# Mutating a nanobody against CyaY

The target was CyaY, an iron-sulfur cluster assembly protein from Pseudomonadota and the bacterial counterpart of frataxin. The site lay mostly across its β-strands, taking in neighboring loops and a little helix.

Target sequence: MDEATFLVAAEATMQQLEAAIEMAAEAADVDVDIDLQAGGVLQLTFEDDSQIIINRHAVAREIWVAARSGGFHFRPEGNQWRGTRDGQDLWSMLTTLISQQVGTTLKLIR

Starting nanobody, 118 residues: QVQLVETGGGLVQAGGSLRLSCATSGFTSRNTDMGWYRQAPGKERELVASIFDVGFENYADSVKGRFTISRDNAKNTISLEMNSLKPDDTAVYYCNIYDLLRGDGDNWGQGTQVTVSS

In silico complex, binder last:
């Protein structure tokens, strides 16, 4: 996948994630500050000031996630984003990470 | 200011080993990924291996099982142990620090040449 194609796909995914996380937080009545910044960084800030940071890395052709439990890399596979270590889906991983952070199960709907 | 200094490159025969080291200074931010990238003639720069602040490692498929990245937080260094080297591993290897909070948060070293002969 060339860089331009990657950036388009990653930006679309970041916008979809922003909307889905906002909807999930509202549905679960949890307070999460959700900010998709210029440059394509999606930053989640929780009530204890902890963060989950989702960004893309053009040279690597990957989406990268930083959370309390570690750093995770996802590469494009067709219309999906798969973890480079274990093949886990990006949306499933974020569901897990966000649910852990807020202390209740959230559902991210694509 | 961030400074990155790579060492350990050179000429090695196929099947041999090299250890690259990168000294970092002026950088202590959380939410950073540190790594090694390479660029062969006529190719784009590609990720080889990276390590997140708490020791989470990621590898390109072409180097899994042969290369090992490590980080020494006390000395602010990262290393790449390269074993079972192949001619296709010939490239300039770059150390990198990437700040996930910035949209283009890359910081690059000047690179070190690795040449693997047949």
């Amino acid at each position: 996948m060339d860089e331009a194609t990657f950036l388009v796909a990653a930006e679309a995914t970041m916008q979809q994630l922003e909307a889905a996380i906002e909807m999930a937080a509202e549905a679960a009545d949890v307070d999460v500050d959700i900010d998709l910044q210029a440059g394509g960084v999606l930053q989640l800030t929780f009530e204890d000031d902890s963060q989950i940071i989702i960004n893309r890395h053009a040279v690597a052709r990957e989406i990268w996630v930083a959370a309390r439990s570690g750093g995770f890399h996802f590469r494009p596979e067709g219309n999906q984003w798969r973890g480079t270590r274990d093949g886990q889906d990006l949306w499933s991983m974020l569901t897990t990470l966000i649910s852990q952070q807020v202390g209740t199960t959230l559902k991210l709907i694509r | 200011q961030v400074q990155l200094v790579e060492t350990g490159g050179g000429l090695v025969q196929a099947g041999g080993s090299l250890r690259l080291s990168c000294a970092t200074s002026g950088f202590t931010s959380r939410n950073t990924d540190m790594g090694w990238y390479r660029q062969a003639p006529g190719k784009e720069r590609e990720l080889v291996a990276s390590i997140f602040d708490v020791g989470f490692e990621n590898y390109a498929d072409s180097v899994k099982g042969r290369f090992t990245i490590s980080r020494d937080n006390a000395k602010n260094t990262i290393s790449l142990e390269m074993n079972s080297l192949k001619p296709d591993d010939t490239a300039v290897y770059y150390c990198n620090i990437y700040d996930l909070l910035r949209g283009d948060g890359d910081n690059w070293g000047q690179g070190t040449q690795v040449t693997v002969s047949s």

Nobody measured binding here, and every structure and outcome came from a computational prediction. Numbering is sequential along each chain and follows no antibody scheme. Mutated residues always belong to the nanobody, and the partners they touch to CyaY.

## Round 1: D33Q/F52W/D99T

Asp33 in CDR1 lay against target Trp64 and hydrogen-bonded to His73. Phe52 in CDR2 covered Ala66, Gly70 and Gly71, while Asp99 in CDR3 grazed Asn55. The variant ranked far worse than the start. It had no reliable binding pose, so the contacts could not identify a culprit.

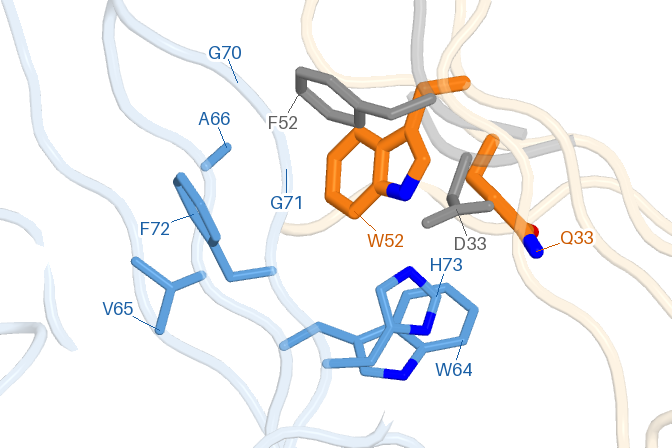
F52W and D33Q near target Trp64, Ala66 and His73, with old side chains gray, new ones orange and target residues blue. Dashes in these pictures mark polar contacts in a single prediction; the discussion ignores those that don't recur across predictions.

## Round 2: N58V

Asn58 in CDR2 rested on target His73 and Arg85 and hydrogen-bonded to Thr84. Valine was predicted to bind far worse. The model could not place the nanobody confidently, perhaps because this polar patch needed an amide that valine lacks.

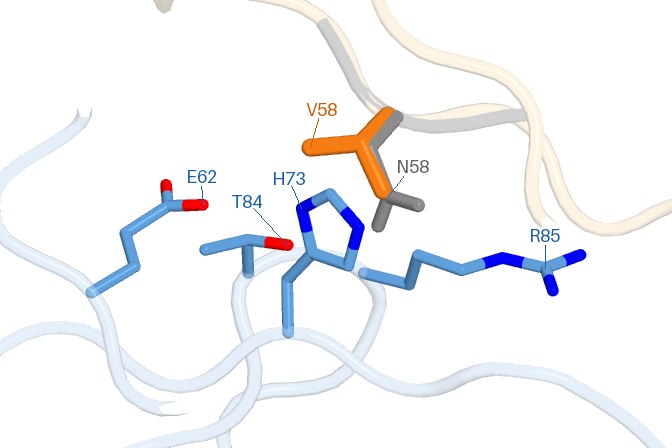
N58V overlaid on the earlier pose, near target His73, Thr84 and Arg85.

## Round 3: L100V/L101F

In CDR3, Leu100 touched target Trp64 and made a backbone hydrogen bond to Asn55, and Leu101 sat on Ile53. The pair came out behind in the prediction. Those contacts survived and Val100 added Ala66, but the pose shifted, costing nanobody Tyr98 its bond to the target's Arg56 backbone. The reshaped loop may have seated less well.

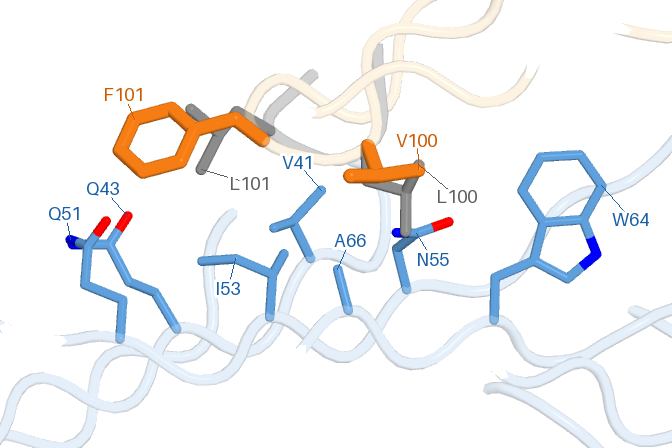
L100V and L101F beside target Ile53, Asn55, Trp64 and Ala66.

## Round 4: D33G/V54A/D99L

Asp33 engaged target Trp64 and His73, Val54 in CDR2 had no lasting partner, and Asp99 only brushed Asn55. This combination was inferior by the score. Gly33 hardly reached Trp64, and neither Ala54 nor Leu99 held a contact. Although hydrogen bonds were both gained and lost elsewhere, poorer cover of the target's tryptophan was a plausible cost.

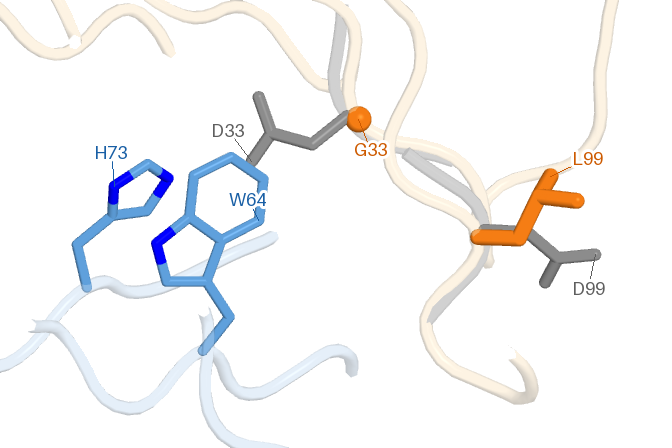
D33G and D99L, shown with target Trp64 and His73.

## Round 5: S50A

Ser50 in CDR2 made only glancing contact with target His73. Alanine was predicted to destabilize the complex greatly, and no dependable pose emerged. So faint a contact did not explain the result, though the mutation removed only a hydroxyl, which suggested that this group mattered.

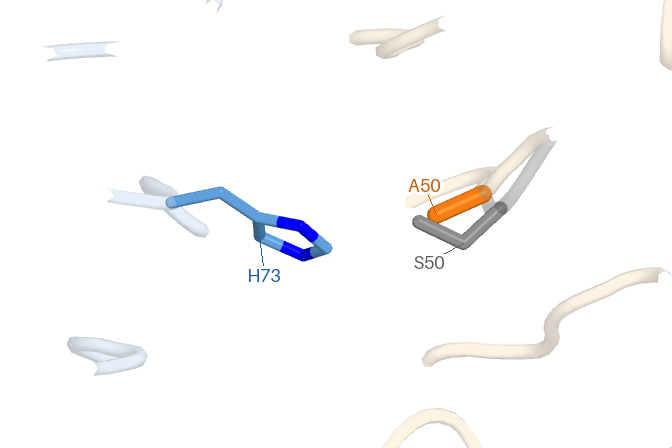
S50A superimposed on the earlier pose, beside target His73.

## Round 6: F52W

Phe52 lay over target Ala66, Gly70 and Gly71. With tryptophan there, the design ranked better and became the best design so far. Trp52 kept Ala66 and Gly71, extended to Trp64 and His73, and hydrogen-bonded to His73. Nanobody Asp33 lost its bond to that histidine while Ser50 gained one.

The indole probably suited this spot because it offers both a broad face and an NH donor. Its success alone also pointed to D33Q, D99T or the combination as the trouble in round 1.

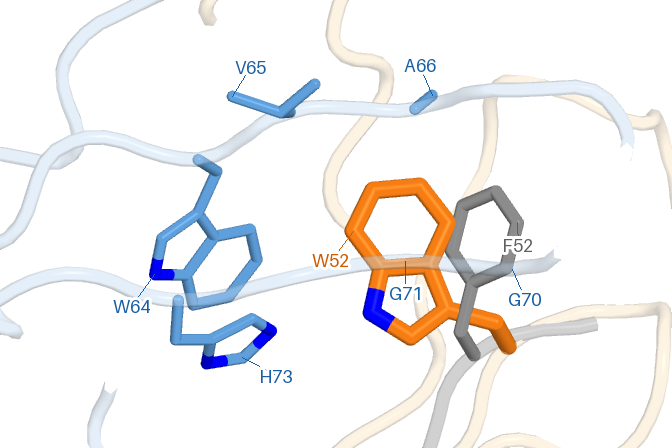
F52W among target Trp64, Ala66, Gly71 and His73.

## Round 7: V54I/Y98D

Val54 now skimmed target Ser69 and Gly70. Tyr98 in CDR3 packed against His57 and Trp64 and hydrogen-bonded to the Arg56 backbone. The variant fell far behind the best design so far in the prediction, with no trustworthy pose. Trading a well-packed ring for a short, charged side chain seemed the likelier cause, though it was not tested alone.

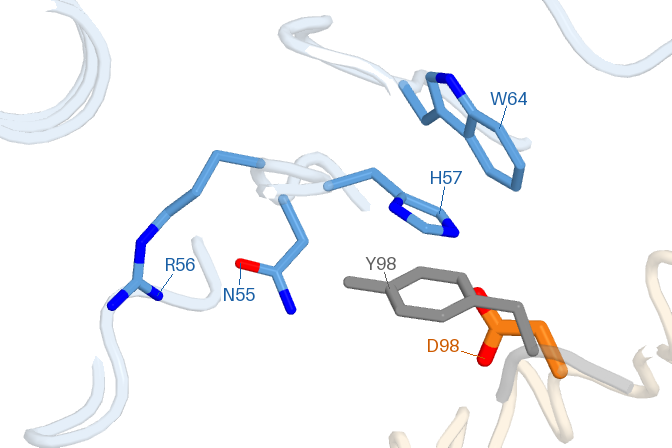
Y98D mapped onto the earlier pose, near target Arg56, His57 and Trp64.

## Round 8: E57A/N58T/L101F

Glu57 in CDR2 bonded through its backbone to target Arg85. Asn58 touched Arg85 and hydrogen-bonded to His73 and the Gly71 backbone, and Leu101 met Ile53. The result was far inferior by the score. Phe101 retained Ile53, but Ala57 lost steady contact and Thr58 held only His73, suggesting that CDR2 had loosened its grip.

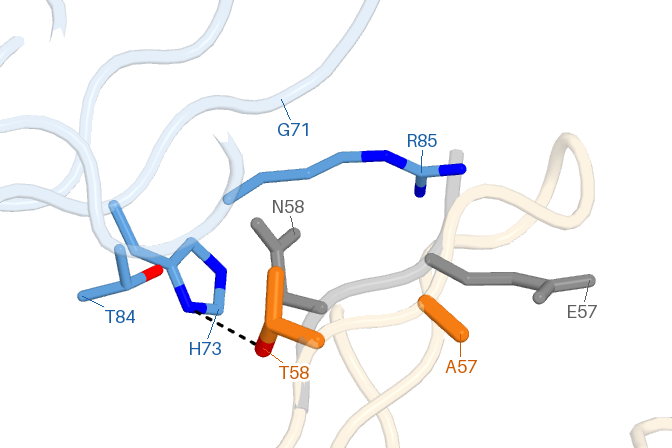
N58T and E57A near target Gly71, His73 and Arg85.

## Round 9: W52F/F56Y/E57T

Trp52 spanned target Trp64, Ala66, Gly71 and His73. Phe56 in CDR2 lay along Gly70, Gly71, Phe72 and Arg85, and Glu57's backbone bonded to Arg85. Predicted binding was much worse. Phe52 withdrew from Trp64 and His73, Tyr56 bonded to the Ser69 backbone, and Thr57 scarcely met Arg85. Undoing the tryptophan probably accounted for part of the drop.

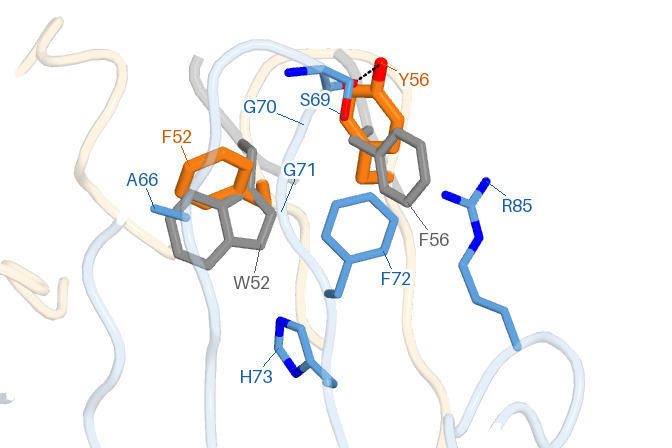
F56Y and W52F with target Ser69, Gly70, His73 and Arg85.

## Round 10: R30Y/D33N/Y98N

Arg30 in CDR1 grazed target Gln51, Asp33 touched Trp64, and Tyr98 engaged Arg56, His57 and Trp64. This set ranked far worse. Tyr30 found no steady partner, and Asn33 stayed on Trp64. Asn98 touched Trp64 and bonded to His57 but lost Arg56, so an amide may have been too small to replace the ring.

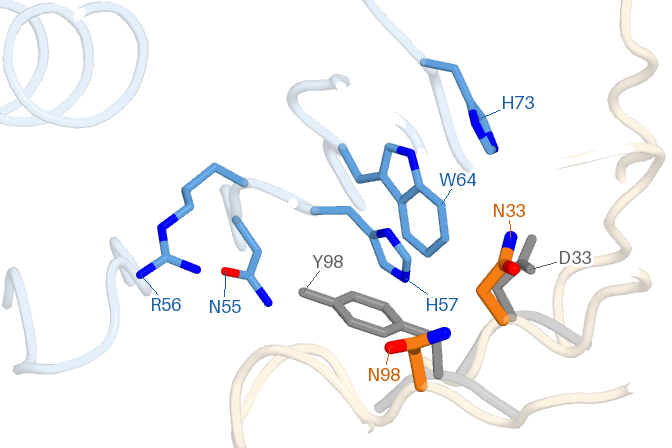
Y98N and D33N near target Arg56, His57 and Trp64.

## Round 11: F56I

Phe56 rested against target Gly70, Gly71, Phe72 and Arg85. Isoleucine was predicted to destabilize the complex. It merely skimmed that surface, and nanobody Ser50 and Asn58 lost their bonds to target His73 and Gly71, respectively. A branched hydrocarbon probably fitted poorly, having neither a flat face nor a polar group to offer backbone and arginine.

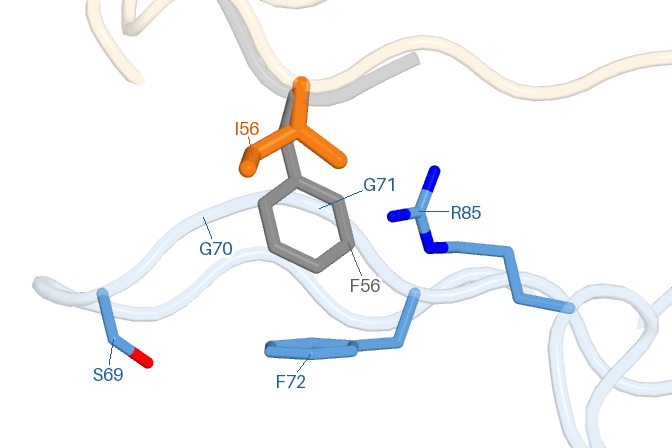
F56I beside target Gly70, Gly71, Phe72 and Arg85.

## Round 12: W52L/Y98N/L100S

Trp52 and Tyr98 both leaned on target Trp64, as did Leu100, which also reached Ile53, Val65 and Ala66. The triple mutant was predicted to bind far worse, and its placement was uncertain. Shrinking all these side chains together likely removed too much hydrophobic packing.

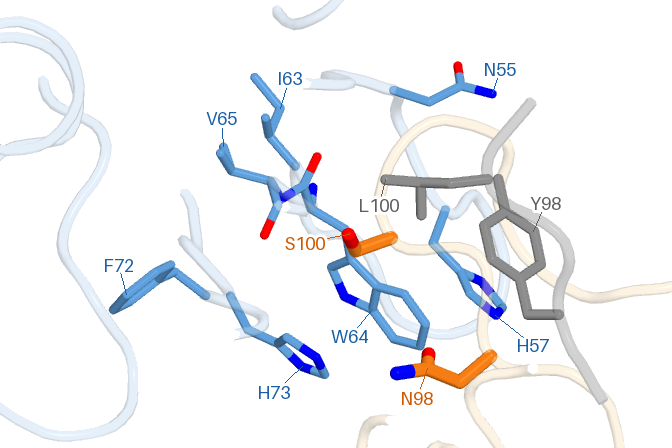
L100S and Y98N overlaid on the earlier pose, near target Asn55, His57 and Trp64.

## Round 13: D33V/E57T/G105L

Asp33 touched target Trp64, Glu57's backbone bonded to Arg85, and Gly105 in CDR3 had no regular partner. This variant came out ahead in the prediction, and all three mutations were carried forward. Val33 stayed on Trp64, Thr57 only brushed Arg85, and Leu105 made new contact with His57 and Val59. A nonpolar neighbor for the tryptophan and added leucine packing were both plausible gains, but no mutation was isolated.

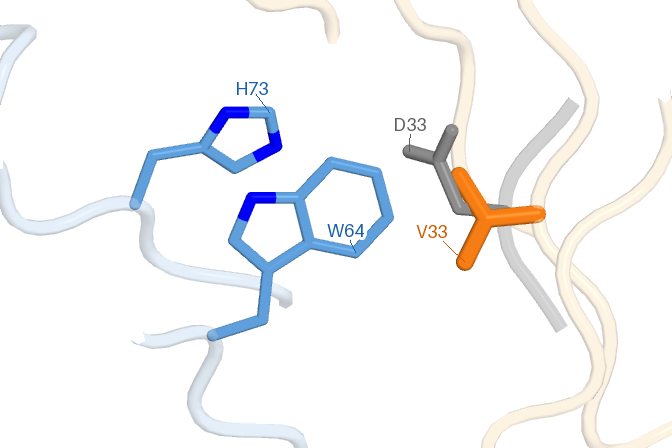
D33V beside target Trp64 and His73.

## Round 14: S50Y/N58D

Ser50 and Asn58 each hydrogen-bonded to target His73, and Asn58 also lay against Arg85. The pair ranked far below the best design so far. Tyr50 bonded to His73 and packed on Trp64, while Asp58 left His73 for a salt bridge with Arg85. Nanobody Lys64 lost target Thr84, and Leu105 lost Val59, hinting that the new local contacts disturbed the wider fit.

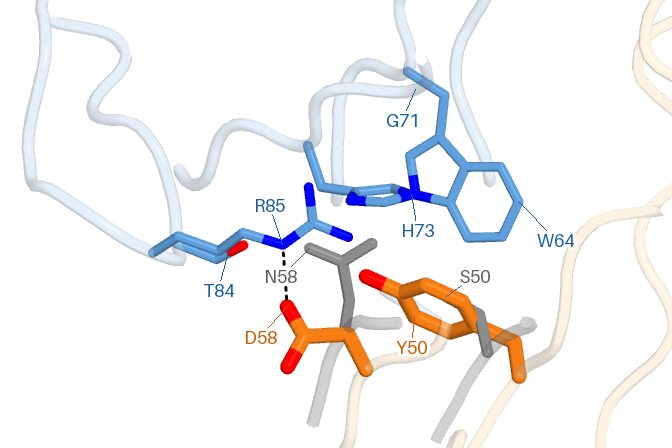
N58D and S50Y near target Trp64, His73 and Arg85.

## Round 15: N58T/R102H

Asn58 held target His73 and Arg85, whereas Arg102 in CDR3 hardly touched Val41. The variant was inferior by the score. His102 just grazed Asn55, and Thr58 touched His73 without bonding to it. Nanobody Ser50 lost its bond there too, so a weakened polar network was the likely cost.

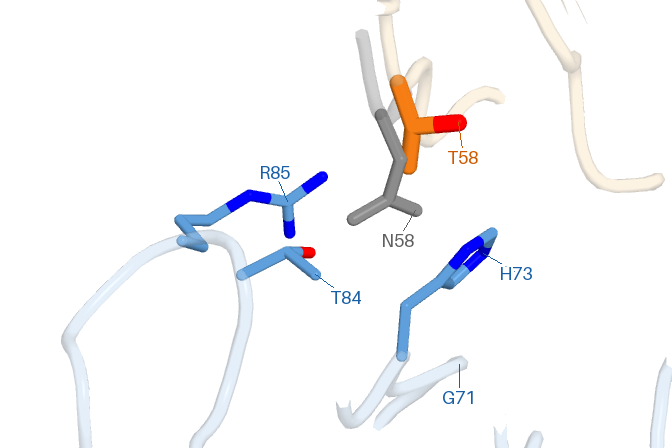
N58T with target Gly71, His73, Thr84 and Arg85.

## Round 16: Y98V/L100Y/L105T

Tyr98 hydrogen-bonded to target Asn55 and the Arg56 backbone and packed against His57 and Trp64. Leu100 met Asn55 and Ala66, and Leu105 covered His57 and Val59. The mutations were predicted to destabilize the complex severely. Val98 kept His57 and Trp64 but made no hydrogen bonds, and Thr105 lost steady contact. Tyr100 added Ile53, apparently too little compensation.

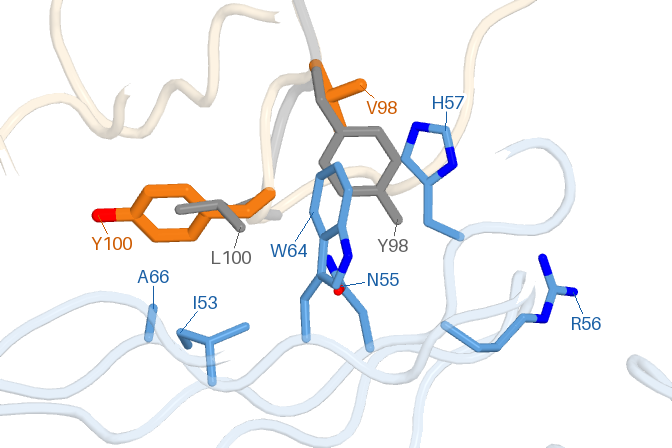
L100Y and Y98V among target Ile53, Asn55, His57 and Trp64.

## Round 17: T32G/F56D

Thr32 in CDR1 had no lasting target contact, and Phe56 lay on target Gly70, Phe72 and Arg85. The pair was predicted to bind better and became the best design so far. Asp56 stayed against Gly70, hydrogen-bonded to the Gly71 backbone and formed a salt bridge with Arg85. That polar match was the likeliest explanation, although Gly32, still without a partner, might have helped through loop shape.

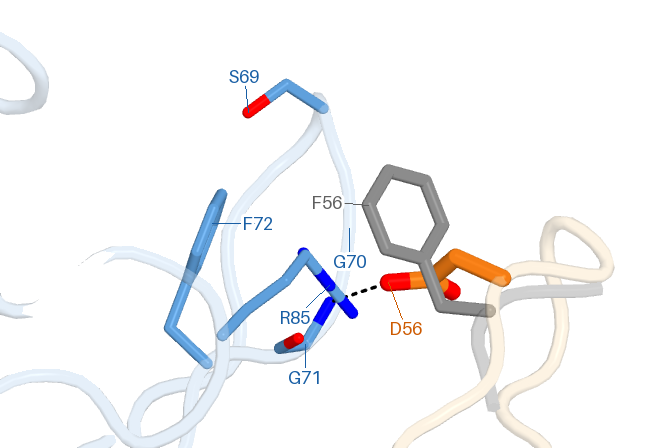
F56D near target Gly70, Gly71 and Arg85.

## Round 18: D56Y/N58I/L101K

Asp56 paired with target Arg85, Asn58 bonded to Gly71 and His73, and Leu101 touched Gln43 and Ile53. This variant came out behind in the prediction. Tyr56 replaced the salt bridge with a hydrogen bond, and Ile58 could only pack on His73. Lys101 kept Ile53 and bonded to Gln51, which presumably did not offset the losses in CDR2.

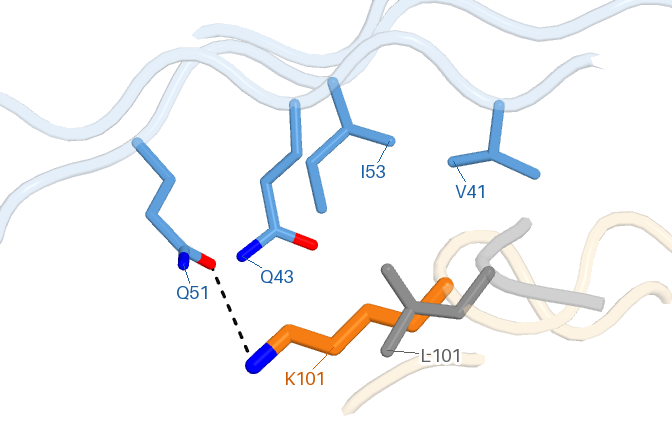
L101K beside target Gln43, Gln51 and Ile53.

## The final design

The overall best came from round 17 and carried T32G/D33V/F52W/F56D/E57T/G105L. It ranked far better than the start, and its interface was predicted with confidence.

Final sequence: QVQLVETGGGLVQAGGSLRLSCATSGFTSRNGVMGWYRQAPGKERELVASIWDVGDTNYADSVKGRFTISRDNAKNTISLEMNSLKPDDTAVYYCNIYDLLRGDLDNWGQGTQVTVSS

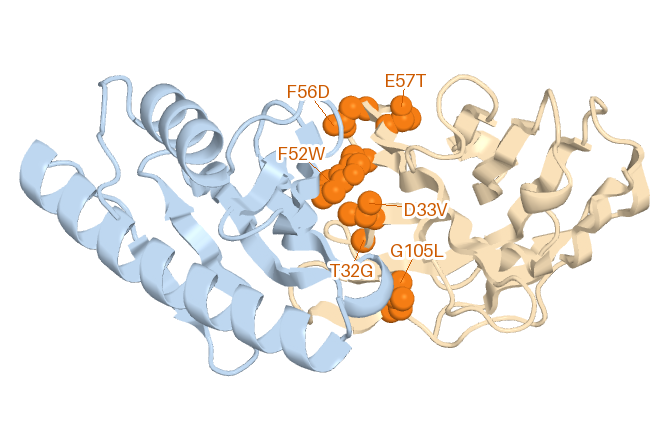
The final complex, with the target pale blue, the nanobody pale orange and side chains that differ from the start as orange spheres.

## What CyaY wants from a binder

The predictions favored hydrophobic cover around target Trp64. Tryptophan at nanobody position 52 was the only gain shown by a lone mutation. Tyr98 supplied a ring against target His57 and Trp64 and a bond to the Arg56 backbone, and every variant replacing it fared far worse, though each carried other mutations. Val33 on Trp64, Leu100 and Leu101 on Ile53, and Leu105 on His57 and Val59 completed the packing, with less individual evidence.

Around target Gly71, His73 and Arg85, the predictions favored small polar side chains: serine at nanobody position 50, asparagine at 58 and probably aspartate at 56. The unmutated framework added salt bridges, from nanobody Glu44 to target Arg61 and from nanobody Asp61 to target Arg75.

The predictions argued against replacing Ser50 or Asn58, putting isoleucine at 56, or shrinking the aromatics at 52 and 98. A new contact was not enough by itself: the salt bridge to target Arg85 accompanied a predicted gain when made from position 56, but a large loss when made from position 58 alongside S50Y.